# Nanobody replacements against the RNA polymerase omega subunit

Target, the omega subunit of bacterial DNA-directed RNA polymerase: MVCLDEVTPVIKPTLEELLDQVENKYALVIATAKRARQVKDGSLPMVDIDSANPVTVALEEIATGKIRVEE

Starting nanobody (VHH): QVQLVESGGGLVQPGGSLRLSCAASGFTVSDYLMGWFRQDPGKEREFVAALLPGGSLTAYADSVKGRFTISRDNAKNTLYLQMNNPKPEDTAVYYCARGDYGLGPKDEDYYDYWGQGTQVTVSS

Predicted complex (target, then binder):
């Protein structure tokens, strides 16, 4: 018996939604990538959500003001 | 406890300028989603501009982009809306609002605290 998991579709990240709404798109992308890398590398999330995806964690941290985004 | 007090409304001529202020107390403005909305009598409240938590990210309604600028002064704990080149269509009551969550800056349902509003009238 072979149990094969299909690749779960990536949940559409909220980054696209926020990018469509904000003027400072470059700053948002940089901050998200930087924080997501920190989380991937073992930094503790500052939010309690049902996702281990580092980008999703970073976006939630930005959305709730845990991470400051300058410029 | 949490209070938002708008000021600076009044009569302005088309092509002029006006700056609205929102003095905040009970919290630090840079920690929260802060926004400006406006409402014509009998209509739904309309999004104007927002400044996301952390202070650098902004959002604008298409109808005001390039004319209005949202900003804040952390020393005064005050949010601003600079209204340049106003048009008669900008006539409305303007509300300052605070929300806890920056993902939906244009959606009024993300804002839990509201000021009393200040009237802006753009003469024709």
């Amino acid at each position: 018996m072979v149990c094969l998991d299909e690749v779960t579709p990536v949940i559409k990240p909220t980054l696209e939604e926020l990018l469509d709404q904000v003027e400072n798109k470059y700053a948002l992308v940089i901050a998200t990538a930087k924080r997501a890398r920190q989380v991937k590398d073992g930094s503790l999330p500052m939010v309690d959500i049902d996702s281990a995806n580092p980008v999703t964690v970073a976006l939630e941290e930005i959305a709730t003001g845990k991470i400051r985004v300058e410029e | 406890q949490v209070q938002l007090v708008e000021s600076g409304g009044g009569l302005v001529q088309p092509g002029g300028s006006l700056r609205l202020s929102c003095a905040a107390s009970g919290f630090t403005v840079s920690d929260y989603l802060m926004g400006w909305f406006r409402q014509d009598p009998g209509k739904e409240r309309e999004f104007v501009a927002a400044l996301l938590p952390g202070g650098s990210l902004t959002a604008y309604a298409d109808s005001v982009k390039g004319r209005f600028t949202i900003s804040r002064d952390n020393a005064k704990n005050t949010l601003y809306l600079q209204m340049n080149n106003p048009k008669p269509e900008d006539t409305a009551v303007y509300y300052c609002a605070r929300g806890d969550y920056g993902l939906g800056p244009k959606d009024e349902d993300y804002y839990d605290y509201w000021g009393q509003g200040t009237q802006v009238t753009v003469s024709s």

The target site comprised helical residues E17, L18, D20, Q21, L28, E60 and I62 to T64, with loop residues V10, I11, P13, V22 to N24, G65, R68 and V69. Numbering runs sequentially along each chain, without an antibody scheme.

All structures were modelled, and every verdict on binding came from a computed rating of the interface rather than a measurement. Each step applied replacements to the best nanobody so far, called the parent sequence, and was compared with it.

## Step 1: L to W at position 52, G to F at 55, T to Y at 58

These CDR2 residues had no assignable contacts, because the starting nanobody could not be placed reliably on the target. The variant was inferior by the score and was dropped. With three added aromatic rings it still lacked a dependable pose, so no contacts explained the decline.

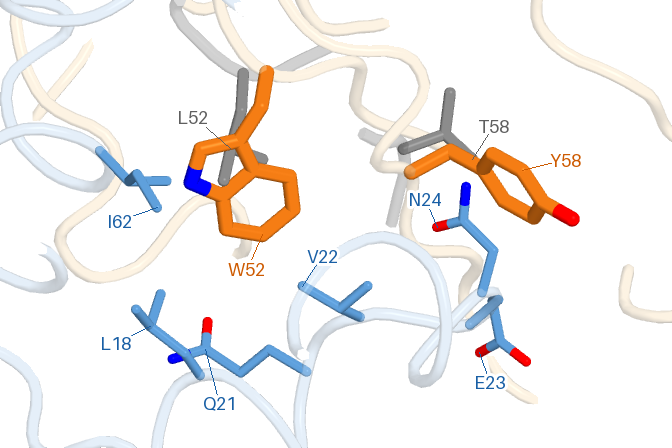
T to Y at position 58 and L to W at 52 near target V22, E23 and N24, with old side chains gray, new ones orange and target residues blue. Dashes in these pictures mark polar contacts in a single prediction; the text counts only contacts that most of the models share.

## Step 2: S to D at position 30, S to G at 56, Y to R at 101

The old residues, one in each CDR, likewise had no known partners. The modelled interface improved greatly, and this variant became the parent sequence.

A defined pose emerged. D30 formed a salt bridge with target R68, R101 formed another with target E60, and the G56 backbone hydrogen-bonded to target N24. Two complementary charge pairs plausibly fixed the orientation, though no single replacement could be credited.

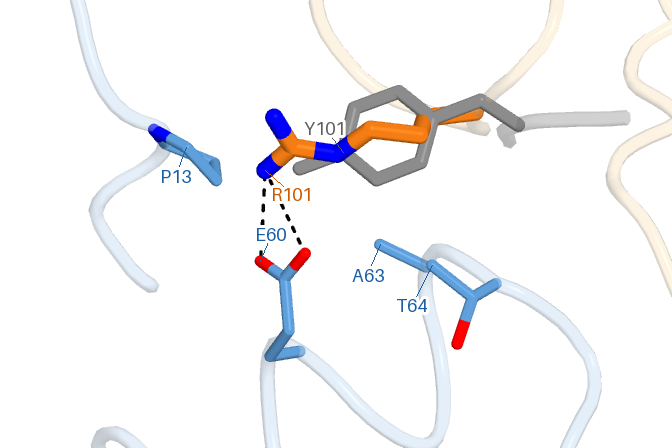
Y to R at position 101, with target P13, E60, A63 and T64.

## Step 3: A to V at position 59, R to N at 101

A59 in CDR2 only grazed target Q21, V22 and E23, while R101 paired with target E60. The replacements were predicted to be harmful and were not kept.

V59 rested against target Q21 and V22, and N101 against target T64, but the salt bridge was gone. L52 also left target V22, and K106 left target Q21. Short, neutral asparagine probably could not substitute for arginine's reach and charge.

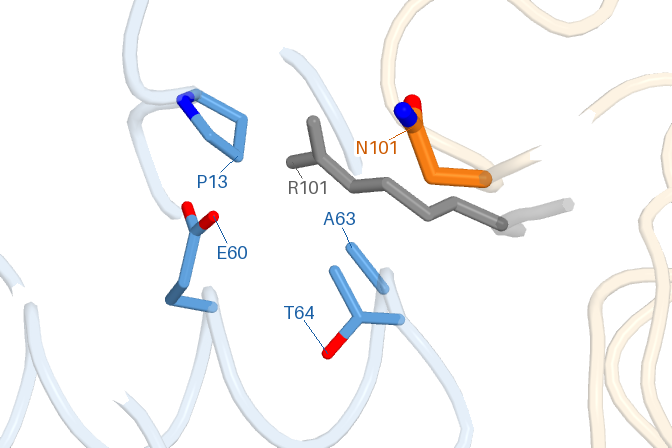
R to N at position 101, with target E60, A63 and T64.

## Step 4: V to I at position 29, L to I at 103, G to R at 104, K to R at 106

V29 in CDR1 had no lasting contact. In CDR3, L103 lay against target P13, G104 brushed target Q21, and K106 both packed against that glutamine and bonded to it through its own backbone. The set was expected to enhance affinity substantially, and all four were carried forward.

R104 gained a salt bridge with target E17. I103 stayed on target P13 and added a backbone hydrogen bond to target Q21, while R106 packed against that residue and bonded to its backbone. I29 still had no steady partner. The gain likely came from CDR3, with a positive charge now facing the acidic helix.

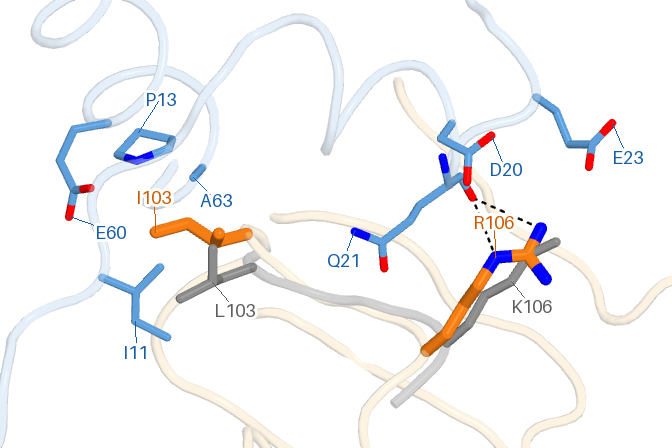
L to I at position 103 and K to R at 106, with target I11, P13 and Q21.

## Step 5: L to I at position 57, I to F at 103, R to Y at 104, R to K at 106

L57 in CDR2 sat against target N24, L28 and V69. I103 touched target P13 and Q21, R104 paired with target E17, and R106 held target Q21. The modelled interface deteriorated, so the parent sequence stayed.

F103 spread across target V10, K12, P13, E60 and A63. Y104 also packed broadly, but offered target E17 only a hydrogen bond, while K106 remained on target Q21. I57 touched target V22 and V69, no longer reaching L28. Extra aromatic contact apparently did not repay the lost charge pair and altered CDR2 fit.

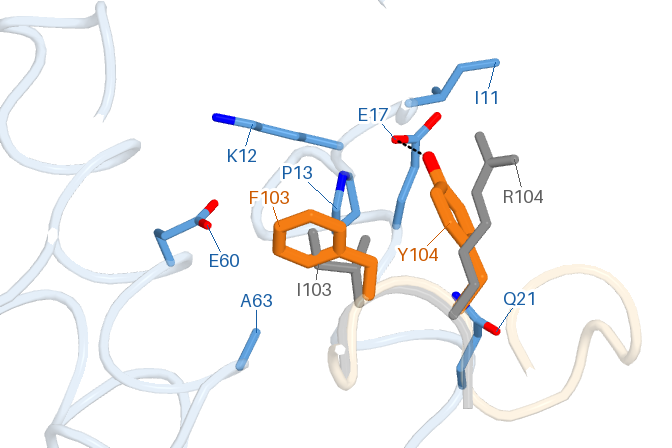
I to F at position 103 and R to Y at 104, with target K12, P13, E17 and Q21.

## Step 6: L to I at position 52, G to E at 54, L to R at 57, Y to L at 110

In CDR2, L52 contacted target V22, the G54 backbone bonded to target R68, and L57 covered target N24, L28 and V69. Y110 in CDR3 skimmed target I11. This variant was far inferior by the score and was discarded.

No reliable pose remained. Arginine at 57 would bring charge onto a largely hydrophobic patch, one plausible cause among several.

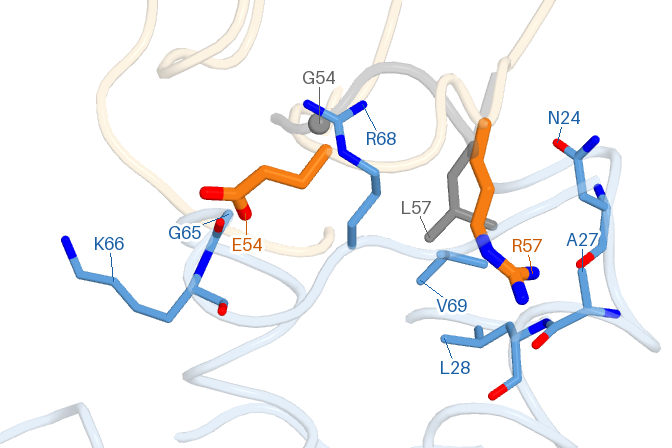
L to R at position 57 and G to E at 54, overlaid on the parent's pose with target L28, R68 and V69.

## Step 7: G to A at position 56, I to F at 103, R to Y at 104, D to S at 107

G56 bonded through its backbone to target N24, I103 engaged target P13 and Q21, and R104 bridged to target E17. D107 in CDR3 had no steady partner. The combination was expected to reduce affinity and was set aside.

A56 kept its bond and added contact with target V69, F103 again packed widely, and S107 remained unengaged. Y104 lay on target I11 and P13 without bonding to E17. As in step 5, R101 lost a hydrogen bond to the target I11 backbone. The repeat suggested that this aromatic pair suited the site less than isoleucine and arginine.

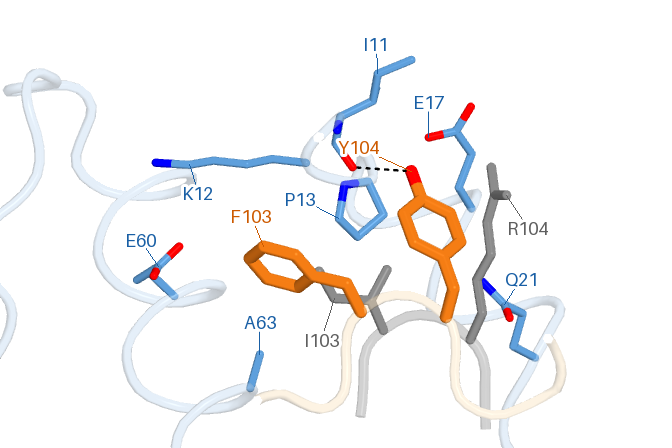
I to F at position 103 and R to Y at 104, with target I11, P13 and E17.

## Step 8: G to E at position 54, R to F at 101, G to S at 102, R to G at 106

G54 bonded to target R68, and R101 to target E60 and I11. G102 shared a backbone-to-backbone hydrogen bond with target A63, and R106 held target Q21. The changes were predicted to be very harmful and were abandoned.

The nanobody could no longer be placed with confidence. Removing two arginines probably stripped key polar anchors, and replacing two glycines may have constrained the loops.

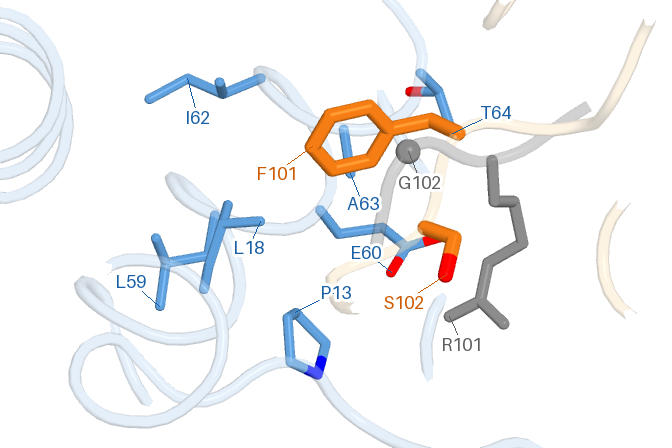
R to F at position 101 and G to S at 102, overlaid on the parent's pose with target E60 and A63.

## Step 9: D to M at position 31, L to D at 52

D31 in CDR1 made only glancing contact with target T64, while L52 leaned on target V22. The modelled interface deteriorated sharply, leaving the parent sequence in place.

The pose became uncertain. Aspartate at 52 was the likelier cause, since a carboxylate is a poor partner for valine's hydrocarbon side chain.

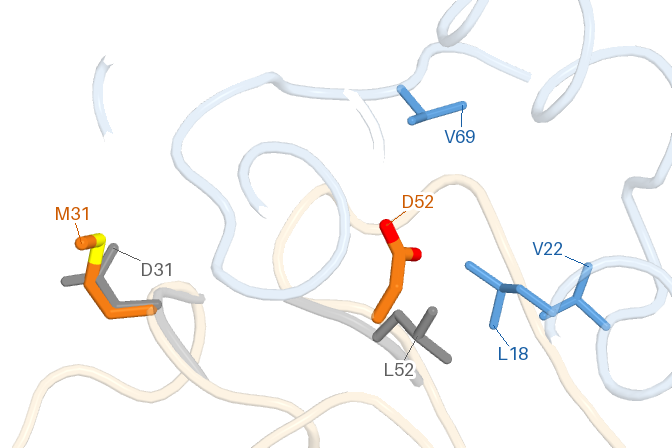
L to D at position 52 and D to M at 31, overlaid on the parent's pose with target L18, V22 and V69.

## Step 10: G to L at position 56, Y to E at 110

G56 had its backbone bond to target N24, and Y110 lightly touched target I11. By the score the variant was inferior, and it was not retained.

L56 reached target V69, E70 and E71 but lost the bond, and E110 found no stable partner. Backbone bonds from G54 to target R68 and from I103 to target Q21 also disappeared. Bulk at 56 may have displaced the loop.

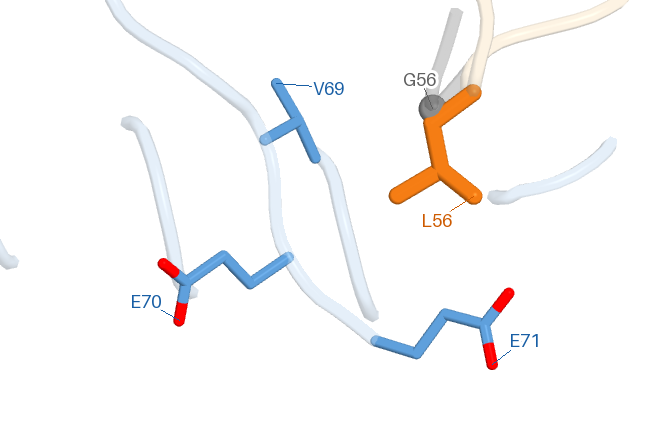
G to L at position 56, with target V69, E70 and E71.

## Step 11: D to E at position 31, L to I at 52, L to F at 57, P to E at 105

D31 grazed target T64, L52 met target V22, and L57 met target N24, L28 and V69. P105 in CDR3 rested on target Q21. A large reduction in affinity was expected, and the variant was dropped.

No trustworthy pose was found. Both leucines had been replaced with other hydrophobic residues, hinting that shape mattered, although losing proline's rigidity could also have contributed.

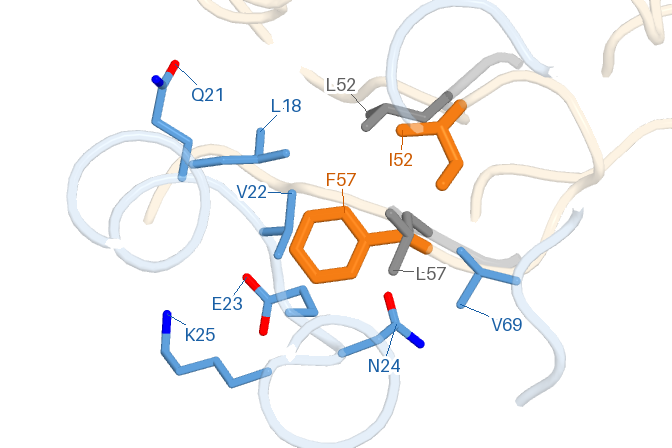
L to F at position 57 and L to I at 52, overlaid on the parent's pose with target V22, N24 and V69.

## Step 12: L to T at position 57, T to H at 58, R to Y at 101, R to D at 106

L57 occupied the patch around target L28, and its neighbour T58 hydrogen-bonded to target E23 and N24. R101 engaged target E60 and I11, and R106 target Q21. The set was predicted to be strongly harmful and went no further.

The pose was again unresolved. Tyrosine could not form a salt bridge at 101, and aspartate at 106 would bring negative charge toward an acidic surface, so several anchors probably failed together.

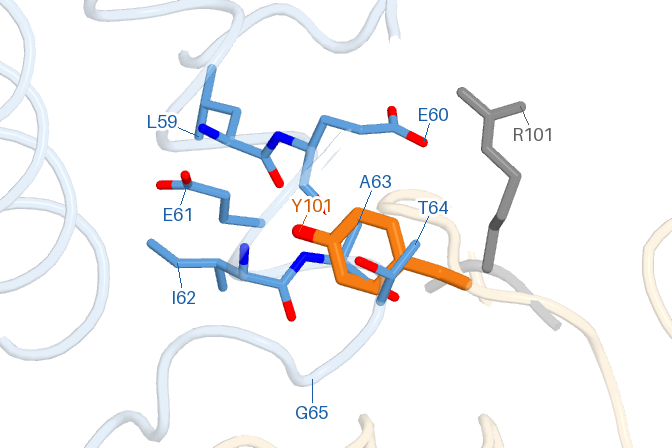
R to Y at position 101, overlaid on the parent's pose with target E60, A63 and T64.

## Step 13: D to N at position 30, L to F at 57

D30 paired with target R68, while L57 contacted target N24, L28 and V69. The variant proved far inferior by the score, and the parent sequence stood.

N30 had no lasting contact, G54 lost its bond to target R68, and framework K65 left target E23. F57 kept leucine's partners and added target A27 and I62. Broader packing thus accompanied a poorer prediction, perhaps because neutral asparagine released target R68 or the ring shifted CDR2.

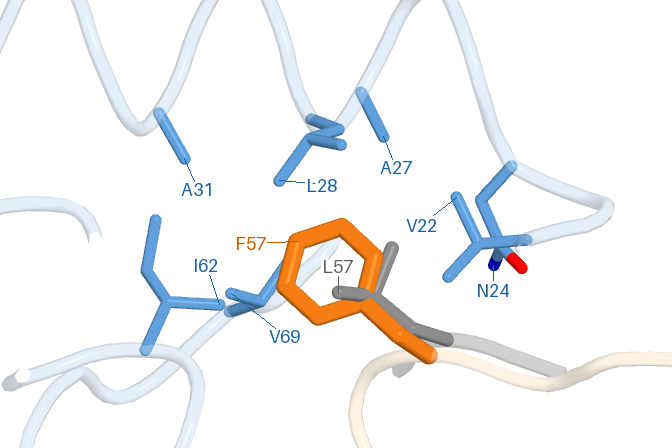
L to F at position 57, with target A27, L28, I62 and V69.

## Step 14: D to L at position 30, D to N at 31, G to D at 54, I to L at 103

D30 and G54 both engaged target R68, D31 brushed target T64, and I103 touched target P13 and Q21. The modelled interface deteriorated severely, and nothing was kept.

There was no dependable pose. Leucine at 103 had been compatible with one in step 2, which pointed toward the lost charge at 30 or the new side chain at 54.

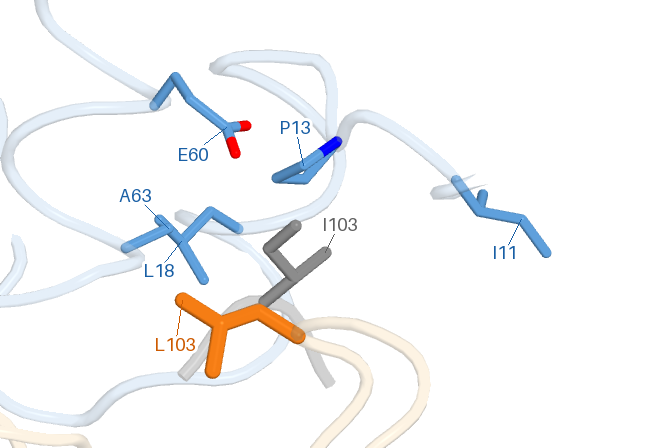
I to L at position 103, with target I11, P13 and A63.

## Step 15: D to A at position 30, P to R at 53, D to R at 100, R to K at 106

D30 bridged to target R68. P53 in CDR2 lay against target A63 and T64, which D100 in CDR3 only skimmed, and R106 held target Q21. These replacements were expected to reduce affinity greatly and were discarded.

Placement became unreliable. Alanine could not pair with target R68, and two long arginines may have crowded the helix end at target A63 and T64.

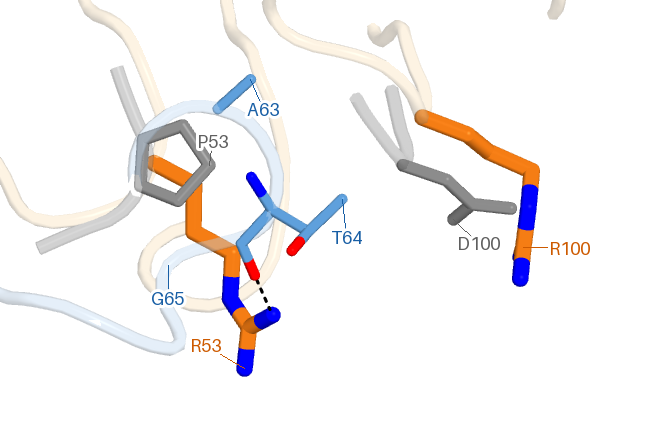
P to R at position 53 and D to R at 100, with target A63, T64 and G65.

## Step 16: T to L at position 58, D to V at 100

T58 made backbone hydrogen bonds to target E23 and N24, plus a side-chain bond to the latter. D100 scarcely reached target A63 and T64. The pair was predicted to be helpful, giving a new parent sequence.

L58 kept both backbone bonds and traded the side-chain bond for packing against target E23. V100 remained peripheral, while I103 gained contact with target A63. Added nonpolar contact may have helped, as may removing a negative charge near an acidic target.

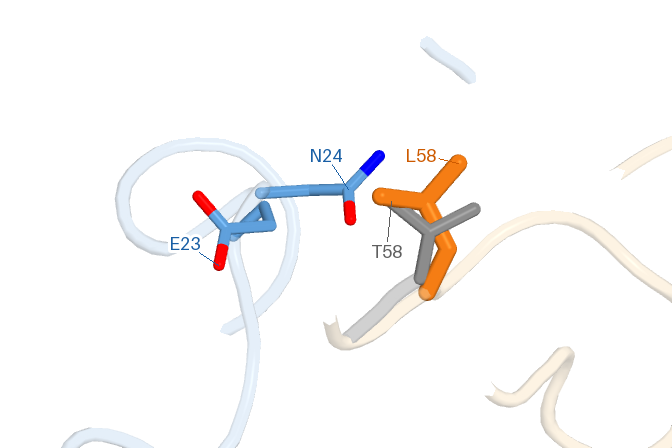
T to L at position 58, with target E23 and N24.

## Step 17: G to W at position 54, L to T at 58, I to M at 103

G54 now only grazed target R68. L58 engaged target E23 and N24, and I103 sat among target I11, P13 and A63 while bonding to Q21. The variant scored as far inferior and was dropped.

The pose was no longer credible. Threonine at 58 had supported one before, so suspicion fell on bulky tryptophan at 54 or flexible methionine at 103.

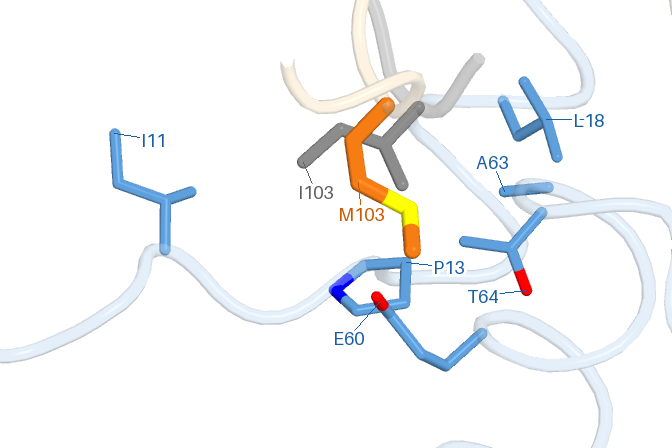
I to M at position 103, overlaid on the parent's pose with target I11, P13 and A63.

## Step 18: G to T at position 56, L to R at 57, R to G at 104

G56 bonded to target N24, L57 covered the patch around target L28, and R104 touched target I11 while pairing with E17. A steep loss of affinity was expected, so the parent sequence remained.

No firm pose emerged. Glycine at 104 removed a charge partner but had allowed a pose in step 2, making disruption of CDR2 the likelier explanation.

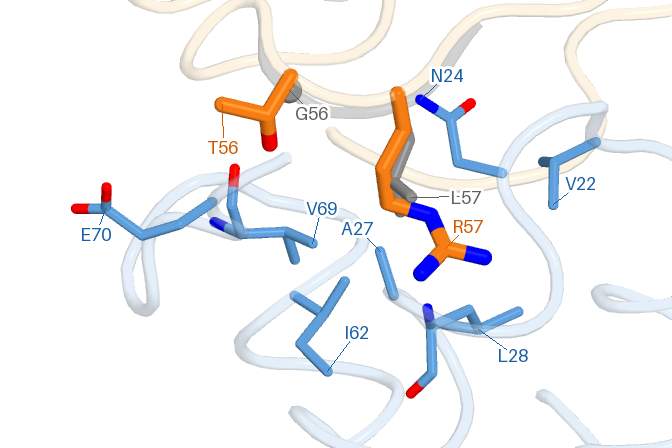
L to R at position 57 and G to T at 56, overlaid on the parent's pose with target N24, L28 and V69.

## Step 19: L to F at position 52, G to Q at 54, G to R at 56, L to T at 57

Within CDR2, L52 met target V22, G54 brushed target R68, G56 bonded to target N24, and L57 contacted target N24, L28 and V69. The modelled interface deteriorated drastically, and the variant was not kept.

It had no reliable placement. The loop had lost two glycines and two leucines, probably upsetting both its turn and its hydrophobic fit.

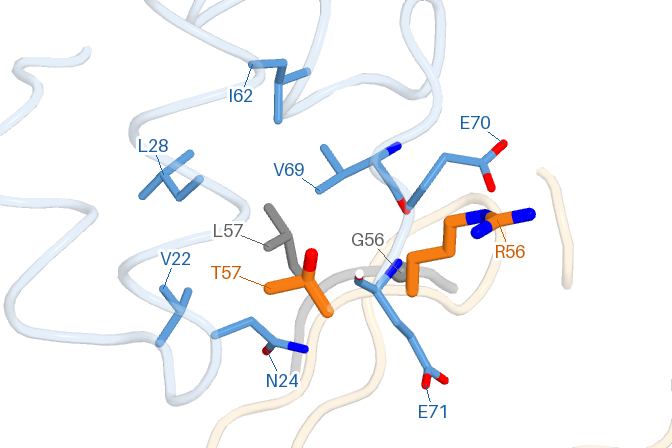
L to T at position 57 and G to R at 56, overlaid on the parent's pose with target N24, L28 and V69.

## The resulting design and the target's preferences

The best design came from step 16 and combined the replacements of steps 2, 4 and 16. It was far superior to the start by the score, with a confidently predicted interface.

Final nanobody: QVQLVESGGGLVQPGGSLRLSCAASGFTIDDYLMGWFRQDPGKEREFVAALLPGGGLLAYADSVKGRFTISRDNAKNTLYLQMNNPKPEDTAVYYCARGVRGIRPRDEDYYDYWGQGTQVTVSS

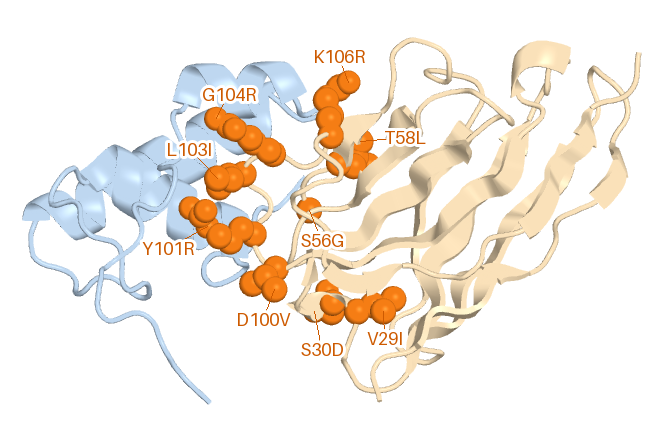
The final complex, with the target pale blue, the nanobody pale orange and side chains differing from the start as orange spheres.

The predictions favored complementary charges at three places: D30 opposite target R68, R101 opposite target E60, and R104 opposite target E17. Framework K65 added a salt bridge with target E23, where Y60 also packed.

In CDR2 they favored leucines at 52, 57 and 58, against target V22, the L28 and V69 patch, and E23 respectively, with P53 against target A63 and T64 and glycines at 54 and 56. In CDR3 they favored G102 bonding to the target A63 backbone, medium-sized hydrophobic I103 against target I11, P13 and A63, and P105 and R106 on target Q21.

They disfavored neutralizing the salt bridges, replacing L52 or L57, and placing aromatics together at 103 and 104. Every variant with a side chain at 54 lost its pose. Because replacements always came in groups, these preferences remained inferences, but extra bulk repeatedly failed to compensate in the models for lost charge pairs and backbone hydrogen bonds.